# Mutating a nanobody against a rhodanese-related sulfurtransferase

Our starting design was a nanobody that sat across the strands and adjoining loops of its target, a rhodanese-related sulfurtransferase from the Terrabacteria group.

Target sequence: MSILADIQKWYASNCDGEWEHGFGITINTLDNPGWSVTINLKDTNLEGKNFEPFQNEASEERWIYCSVEENKFRGAGDETKLEEILKVFLDWAFVAKRRLVETARTAH

Starting nanobody: QVQLVESGGGLVQAGASLRLSCAASGSPYEVIFERIGWYRQAPGKQRELVAAIFILGGFINYADSVKGRFTISRDRAKNMVYLQMNSLKPEDTAVYYCNFRVQKEQKLWASWGQGTQVTVSS

Predicted starting complex, target first:
Amino acid sequence: MSILADIQKWYASNCDGEWEHGFGITINTLDNPGWSVTINLKDTNLEGKNFEPFQNEASEERWIYCSVEENKFRGAGDETKLEEILKVFLDWAFVAKRRLVETARTAH
Amino acid sequence: QVQLVESGGGLVQAGASLRLSCAASGSPYEVIFERIGWYRQAPGKQRELVAAIFILGGFINYADSVKGRFTISRDRAKNMVYLQMNSLKPEDTAVYYCNFRVQKEQKLWASWGQGTQVTVSS
């Protein structure tokens, strides 16, 4: 399923007449080439879930940061990173559903 | 407005140590993301990340080529960031830049220092 469809499903599953009034998902461009994503985690099943901060900087022009703080997922990246930010979030949100058929990582 | 000044570069022999300093000056931050890092650029190469620290989360990332040899640290009271470089190799020769990347609302700022030369002779 597409990243766009998955983010829509996650948003819809958290709409309960109250949560969405807190602007559950906000996606903005930045005043320099880039994207900013904020997702409200308060009163969702992700509230309090551990998130390992994600960072990759291939160059000064190609970068991404994702973190969770104070019940918000926050992602930012260069102009090419919107989809990756959303994928980082979705992979974290659905960890149990995205686990590969193989068991935990094993050295071979 | 954040201004960055690097210092501590020089010419050293392979195996030596250097400590780079980055002095930041300006107001305290009200930011969504705030991170400071060291980049380097060797002649004819792209500028590459060496080490970065997320100010709020304390997360630290190192390039694979420097892991175990370089340590980034921060003195919050003095608004200083340091790069301790041990076991230096000729391939570490580059101009080293301190970089500050910060997001406040929908604004993204990147501030760069002028750089400090590190030269490692064999």

The binder's CDR1 laid F33 against target Y65, R74, G75 and A76, while CDR2 covered target P53, Q55 and Y65. Binder R35 and R101 both formed salt bridges with target E57, and CDR3 ran along target L30 to N32, making backbone hydrogen bonds.

Numbering is sequential along each chain, not by an antibody scheme. All structures here were predicted, and every effect came from comparing modelled interfaces, not from measurement.

## I32->R/L108->I

The variant I32->R/L108->I was a poorer predicted binder than the start. I32 had rested on target R74, and L108 on target L30 and W63. The variant could not be placed reliably, so we can only infer that like charges repelled or that isoleucine fitted badly.

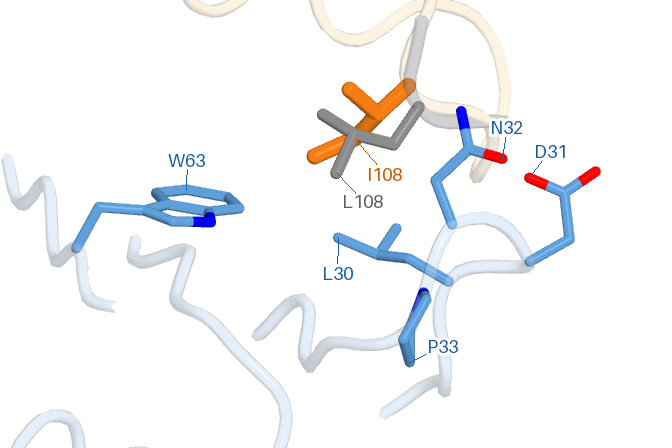
L108->I, with the old side chain gray, the new one orange, and target L30 to P33 and W63 blue. Throughout, dashed lines are the polar contacts of just the one model drawn; a bond that most other predictions lack is treated as absent in the text.

## F54->W/L108->W

F54->W/L108->W was computed to be unfavorable. F54 had lain against target Q55 and Y65, and L108 against target L30 and W63. No dependable pose emerged; either tryptophan may have been too bulky.

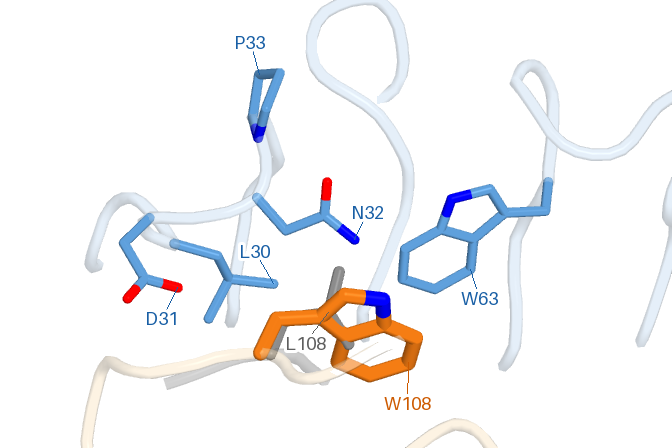
L108->W beside target L30, N32 and W63.

## R101->V/Q106->Y

With R101->V/Q106->Y, predicted binding was reduced. In CDR3, R101 had paired with target E57, and Q106 had hydrogen-bonded to target N28. Valine cannot form a salt bridge, a plausible cost, although the new arrangement was uncertain.

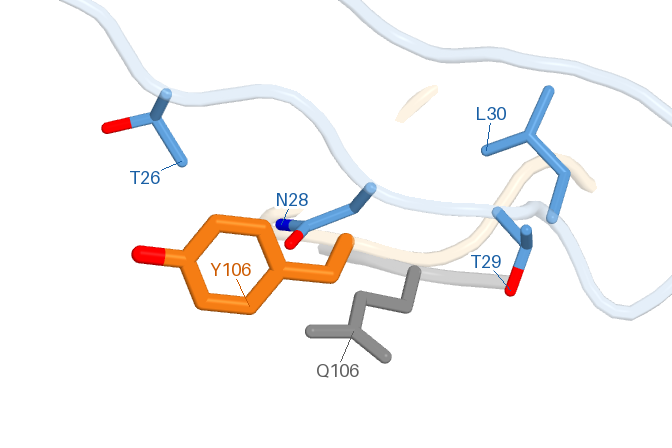
Q106->Y near target T26, N28, T29 and L30.

## I32->K/R35->I

I32->K/R35->I was expected to reduce affinity. It put a positive charge where I32 had touched target R74 and removed R35's salt bridge to target E57. Without a trustworthy pose or separate variants, we cannot divide the blame.

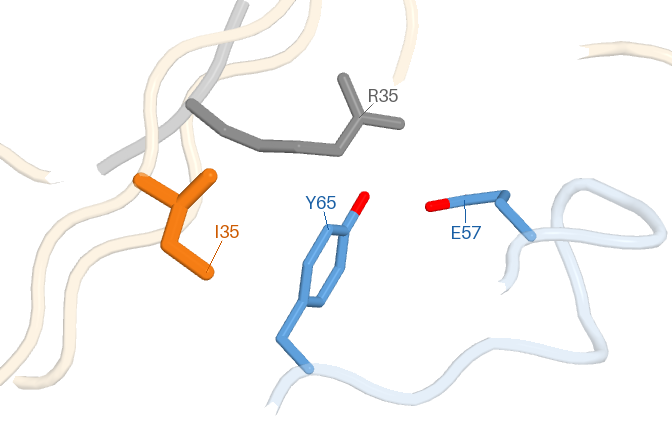
R35->I with target E57 and Y65.

## F59->V

The single mutation F59->V was predicted to boost binding, giving a new best design so far. In CDR2, phenylalanine had touched target P53, whereas valine touched both P53 and Q55. Perhaps the smaller side chain let the loop settle more snugly.

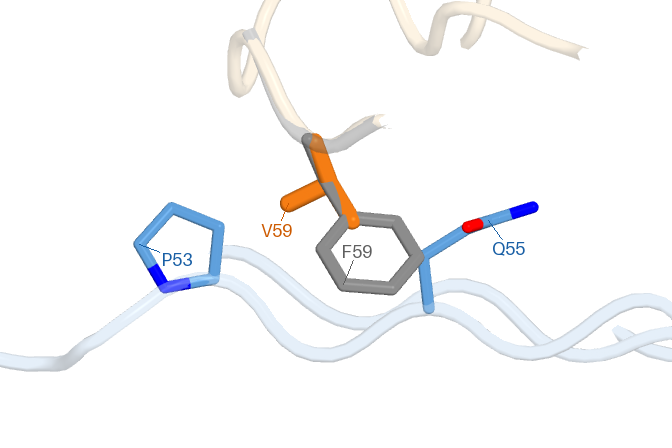
F59->V by target P53 and Q55, with the old binder laid onto the new pose.

## F54->Y/L108->S

Against that new best design so far, F54->Y/L108->S was a far poorer predicted binder. F54 had contacted target Y65, and L108 target L30, N32 and W63. The new contacts were unclear, but small, polar serine seems an unlikely substitute for leucine's hydrophobic packing.

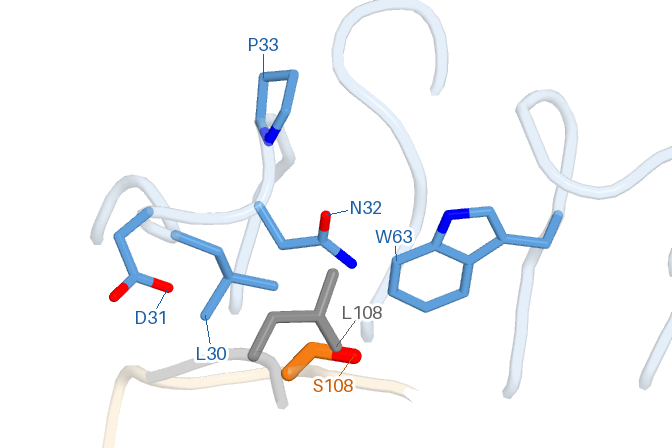
L108->S among target L30, N32 and W63.

## F33->I/K107->H

F33->I/K107->H was predicted to diminish binding sharply. F33 had spanned target Y65 and R74 to A76, while K107 had leaned on target D31. The variant found no convincing placement, possibly because isoleucine lacks the ring's broad face.

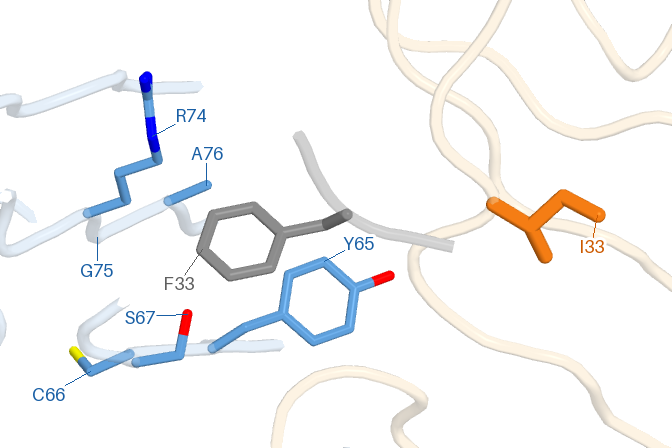
F33->I laid onto the earlier design's pose, by target Y65 to S67 and R74 to A76.

## R35->D

On its own, R35->D was computed to be strongly unfavorable. Arginine had paired with target E57 and lain against target Y65. Aspartate would bring a negative charge near that glutamate, so repulsion is a reasonable inference, though no reliable structure showed it.

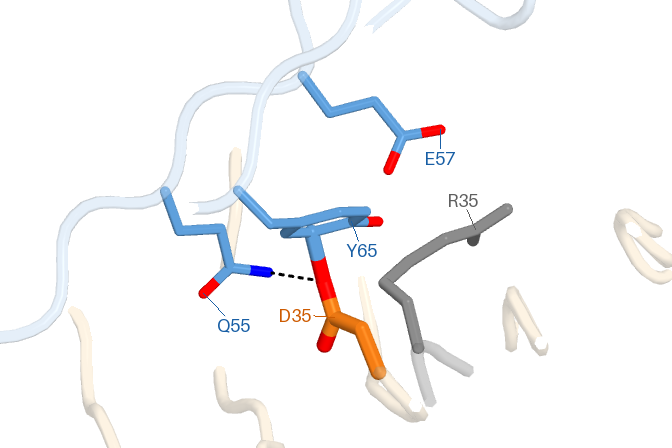
R35->D near target Q55, E57 and Y65.

## F33->M/L108->Y

Predicted binding was greatly reduced by F33->M/L108->Y, and the pose was left in doubt. The ring on target Y65 became a flexible chain, and the leucine on target L30 and W63 became a larger aromatic. Either could have spoiled the fit.

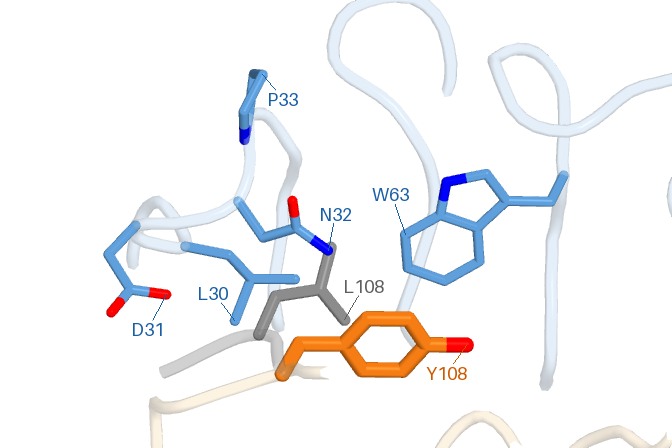
L108->Y beside target L30, N32 and W63.

## R35->Y/N61->S

R35->Y/N61->S was expected to reduce affinity substantially. N61 had only grazed target Q55 and E57, whereas R35 had engaged target E57 and Y65. A rigid ring may have crowded that site, but the modelled complex was too uncertain to tell.

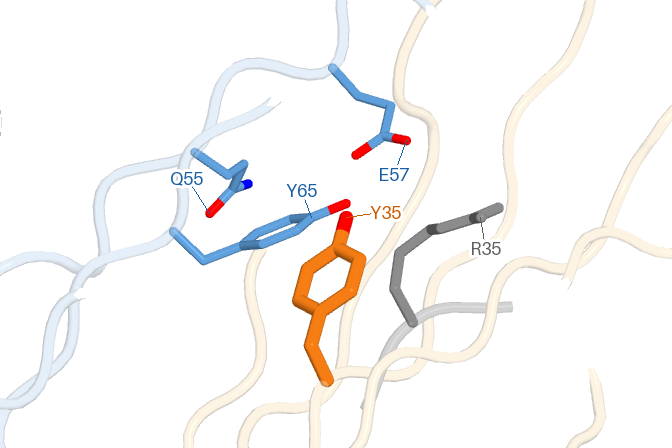
R35->Y with target Q55, E57 and Y65.

## Q106->D/L108->K

Q106->D/L108->K was a much poorer predicted binder. Both original residues had made backbone hydrogen bonds to target D31. No clear pose remained; an acid near that aspartate, or a charge against hydrophobic target L30 and W63, might explain why.

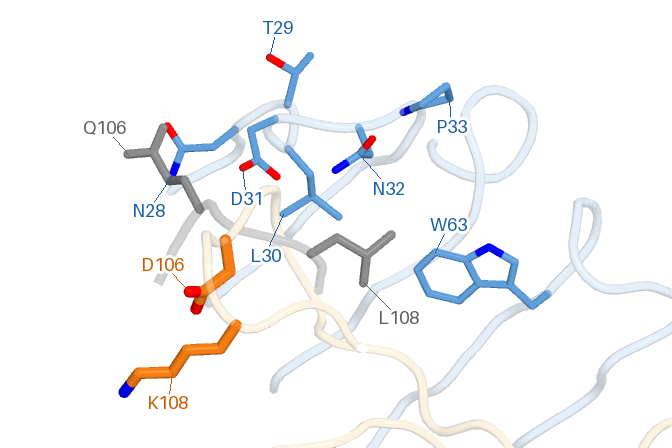
Q106->D/L108->K laid onto the earlier design's pose, by target N28 to P33 and W63.

## R101->I/Q103->T

R101->I/Q103->T was computed to be highly unfavorable. R101 had linked target E57, E60, W63 and Y65, and Q103 had hydrogen-bonded to target S36. The shorter replacements probably lacked the reach for this network, though their placement was unresolved.

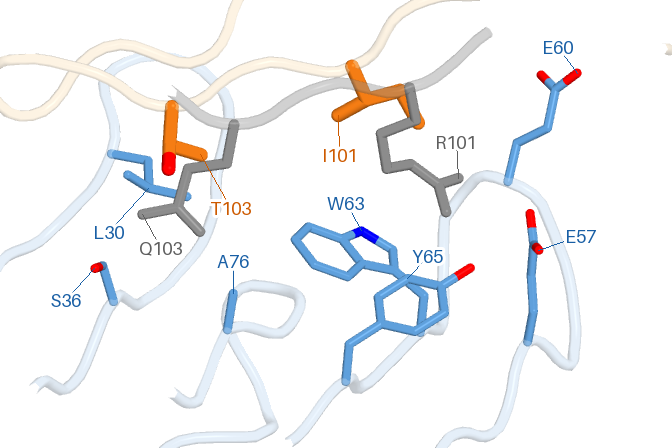
R101->I/Q103->T amid target S36, E57, E60, W63 and Y65.

## F54->M/I60->T

With F54->M/I60->T, predicted binding was improved, and both mutations were kept. Methionine retained target Y65 and added target Q55, which T60 also brushed; I60 had made no lasting contact.

Elsewhere, binder V59 gained a backbone hydrogen bond to target Q55, binder N61 packed against the same residue, and binder Y39 bonded to the backbone of target S59. CDR2 seems to have seated more closely, through either mutation or both.

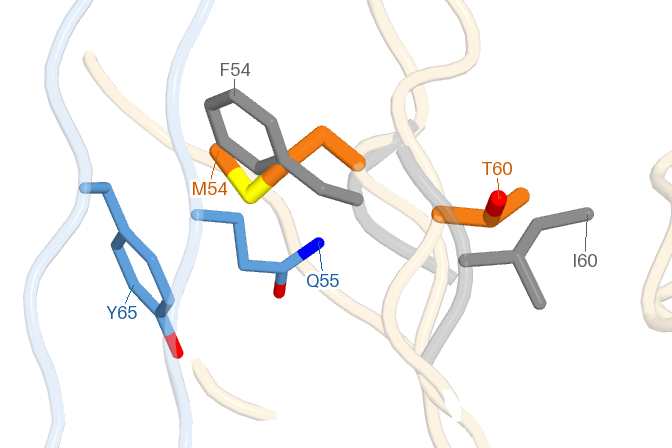
F54->M/I60->T beside target Q55 and Y65.

## N61->T/Q106->S

N61->T/Q106->S was predicted to diminish binding. Threonine lost N61's hydrogen bond to the backbone of target E57 and scarcely reached target Q55. Serine kept the backbone bond to target D31 but no longer touched target N28. Hydrogen bonds from binder V59 and W112 also disappeared, suggesting a wider loosening.

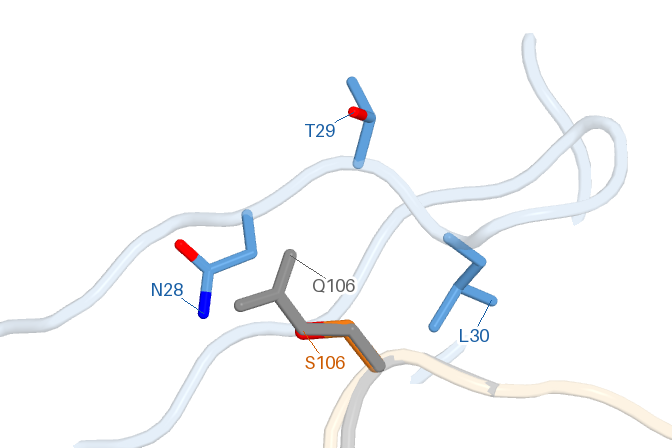
Q106->S near target N28, T29 and L30.

## R35->V/K107->S

R35->V/K107->S was expected to enhance affinity and became the best design so far. Valine gave up the salt bridge to target E57 but stayed on target Y65, while serine only skimmed target D31, where lysine had packed.

Binder R47 gained a salt bridge to target E60, binder L49 met target A58, and binder A52 made a backbone hydrogen bond to target Q55. These gains may have outweighed the losses, which included contacts from binder N61 and W112. Here, at least, R35's salt bridge was dispensable.

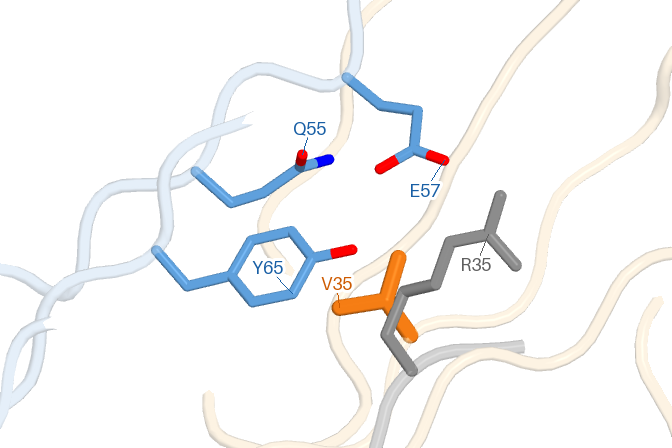
R35->V with target Q55, E57 and Y65.

## F33->L

F33->L alone made a far poorer predicted binder. Phenylalanine had covered target Y65, C66 and R74 to A76; leucine held only Y65, and binder M54 slipped off target P53. This patch apparently needed a broad, flat ring as well as hydrophobicity.

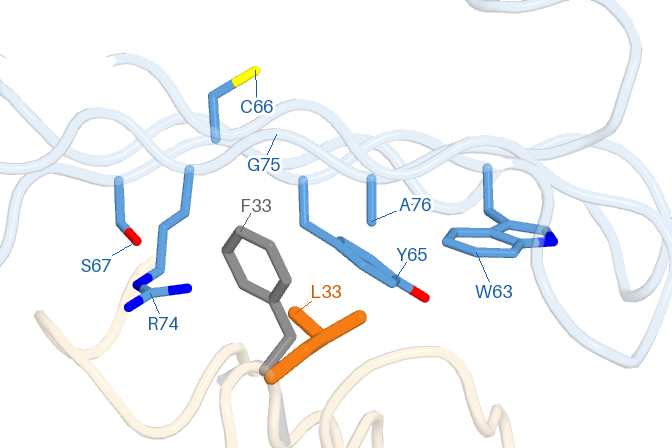
F33->L by target Y65, C66 and R74 to A76.

## P28->F/G58->D

P28->F/G58->D was computed to be favorable and was carried forward. Neither position, in CDR1 and CDR2 respectively, touched the target consistently before or after, so the contacts do not explain the gain.

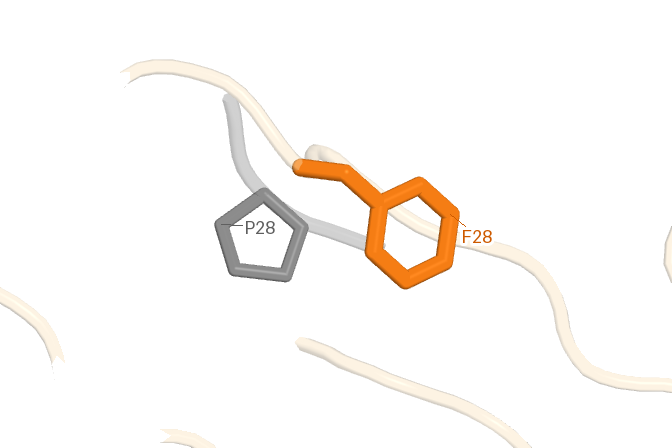
P28->F, with no target residue close enough to draw.

## N61->Q/Q106->I

Predicted binding was markedly reduced with N61->Q/Q106->I. Q61 kept hydrogen bonds to target N56 and E57 but lost the one to target Q55, and I106 let go of target N28 and D31. Binder Y39 and L49 lost contacts too, so the disturbance seemed to reach the framework.

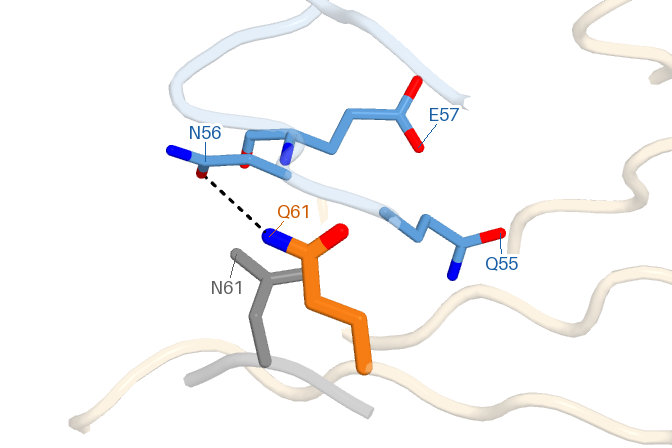
N61->Q beside target Q55, N56 and E57.

## L56->G/Q103->V

L56->G/Q103->V left predicted binding essentially unchanged and was not kept. Glycine lost leucine's contact with target E69. Valine traded target L30 and S36 for packing against target W63, Y65 and A76, while binder E105 picked up a backbone hydrogen bond to target S36. Gains and losses presumably balanced.

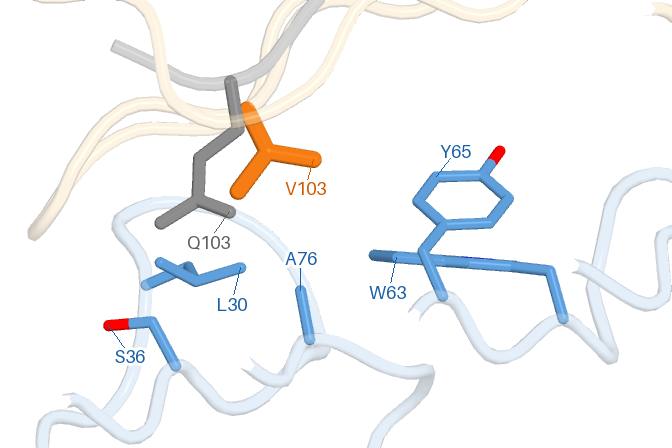
Q103->V among target L30, S36, W63, Y65 and A76.

## The final design and what this target wants

The best design overall carried P28->F/R35->V/F54->M/G58->D/F59->V/I60->T/K107->S. It was a far better predicted binder than the start, with a confidently modelled interface.

Final nanobody: QVQLVESGGGLVQAGASLRLSCAASGSFYEVIFEVIGWYRQAPGKQRELVAAIMILGDVTNYADSVKGRFTISRDRAKNMVYLQMNSLKPEDTAVYYCNFRVQKEQSLWASWGQGTQVTVSS

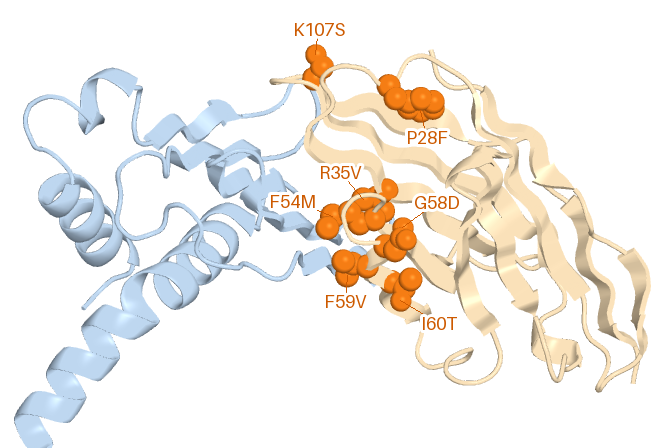
The final complex, with the target pale blue, the binder pale orange and the side chains that differ from the start as orange spheres.

So what should we take away? The predictions favored an aromatic ring at binder position 33, spread over target Y65 and R74 to A76. In CDR3 they favored R101 against target E57 and E60, polar Q106 at target N28, and hydrophobic L108 on target L30 and W63, although those positions were only mutated in pairs.

Around target Q55 and Y65, they favored smaller or more flexible hydrophobic binder residues, V35, M54 and V59, of which only V59 was tested alone. Binder N61 supplied hydrogen bonds along target Q55 to E57, and the binder's framework residues Y39, R47 and L49 held target E57 to E60.

The clearest things to avoid were losing the ring at binder position 33 and placing an acid at 35. Every variant that replaced binder N61, R101, Q106 or L108 was also a poorer predicted binder, so the predictions favored leaving those in place.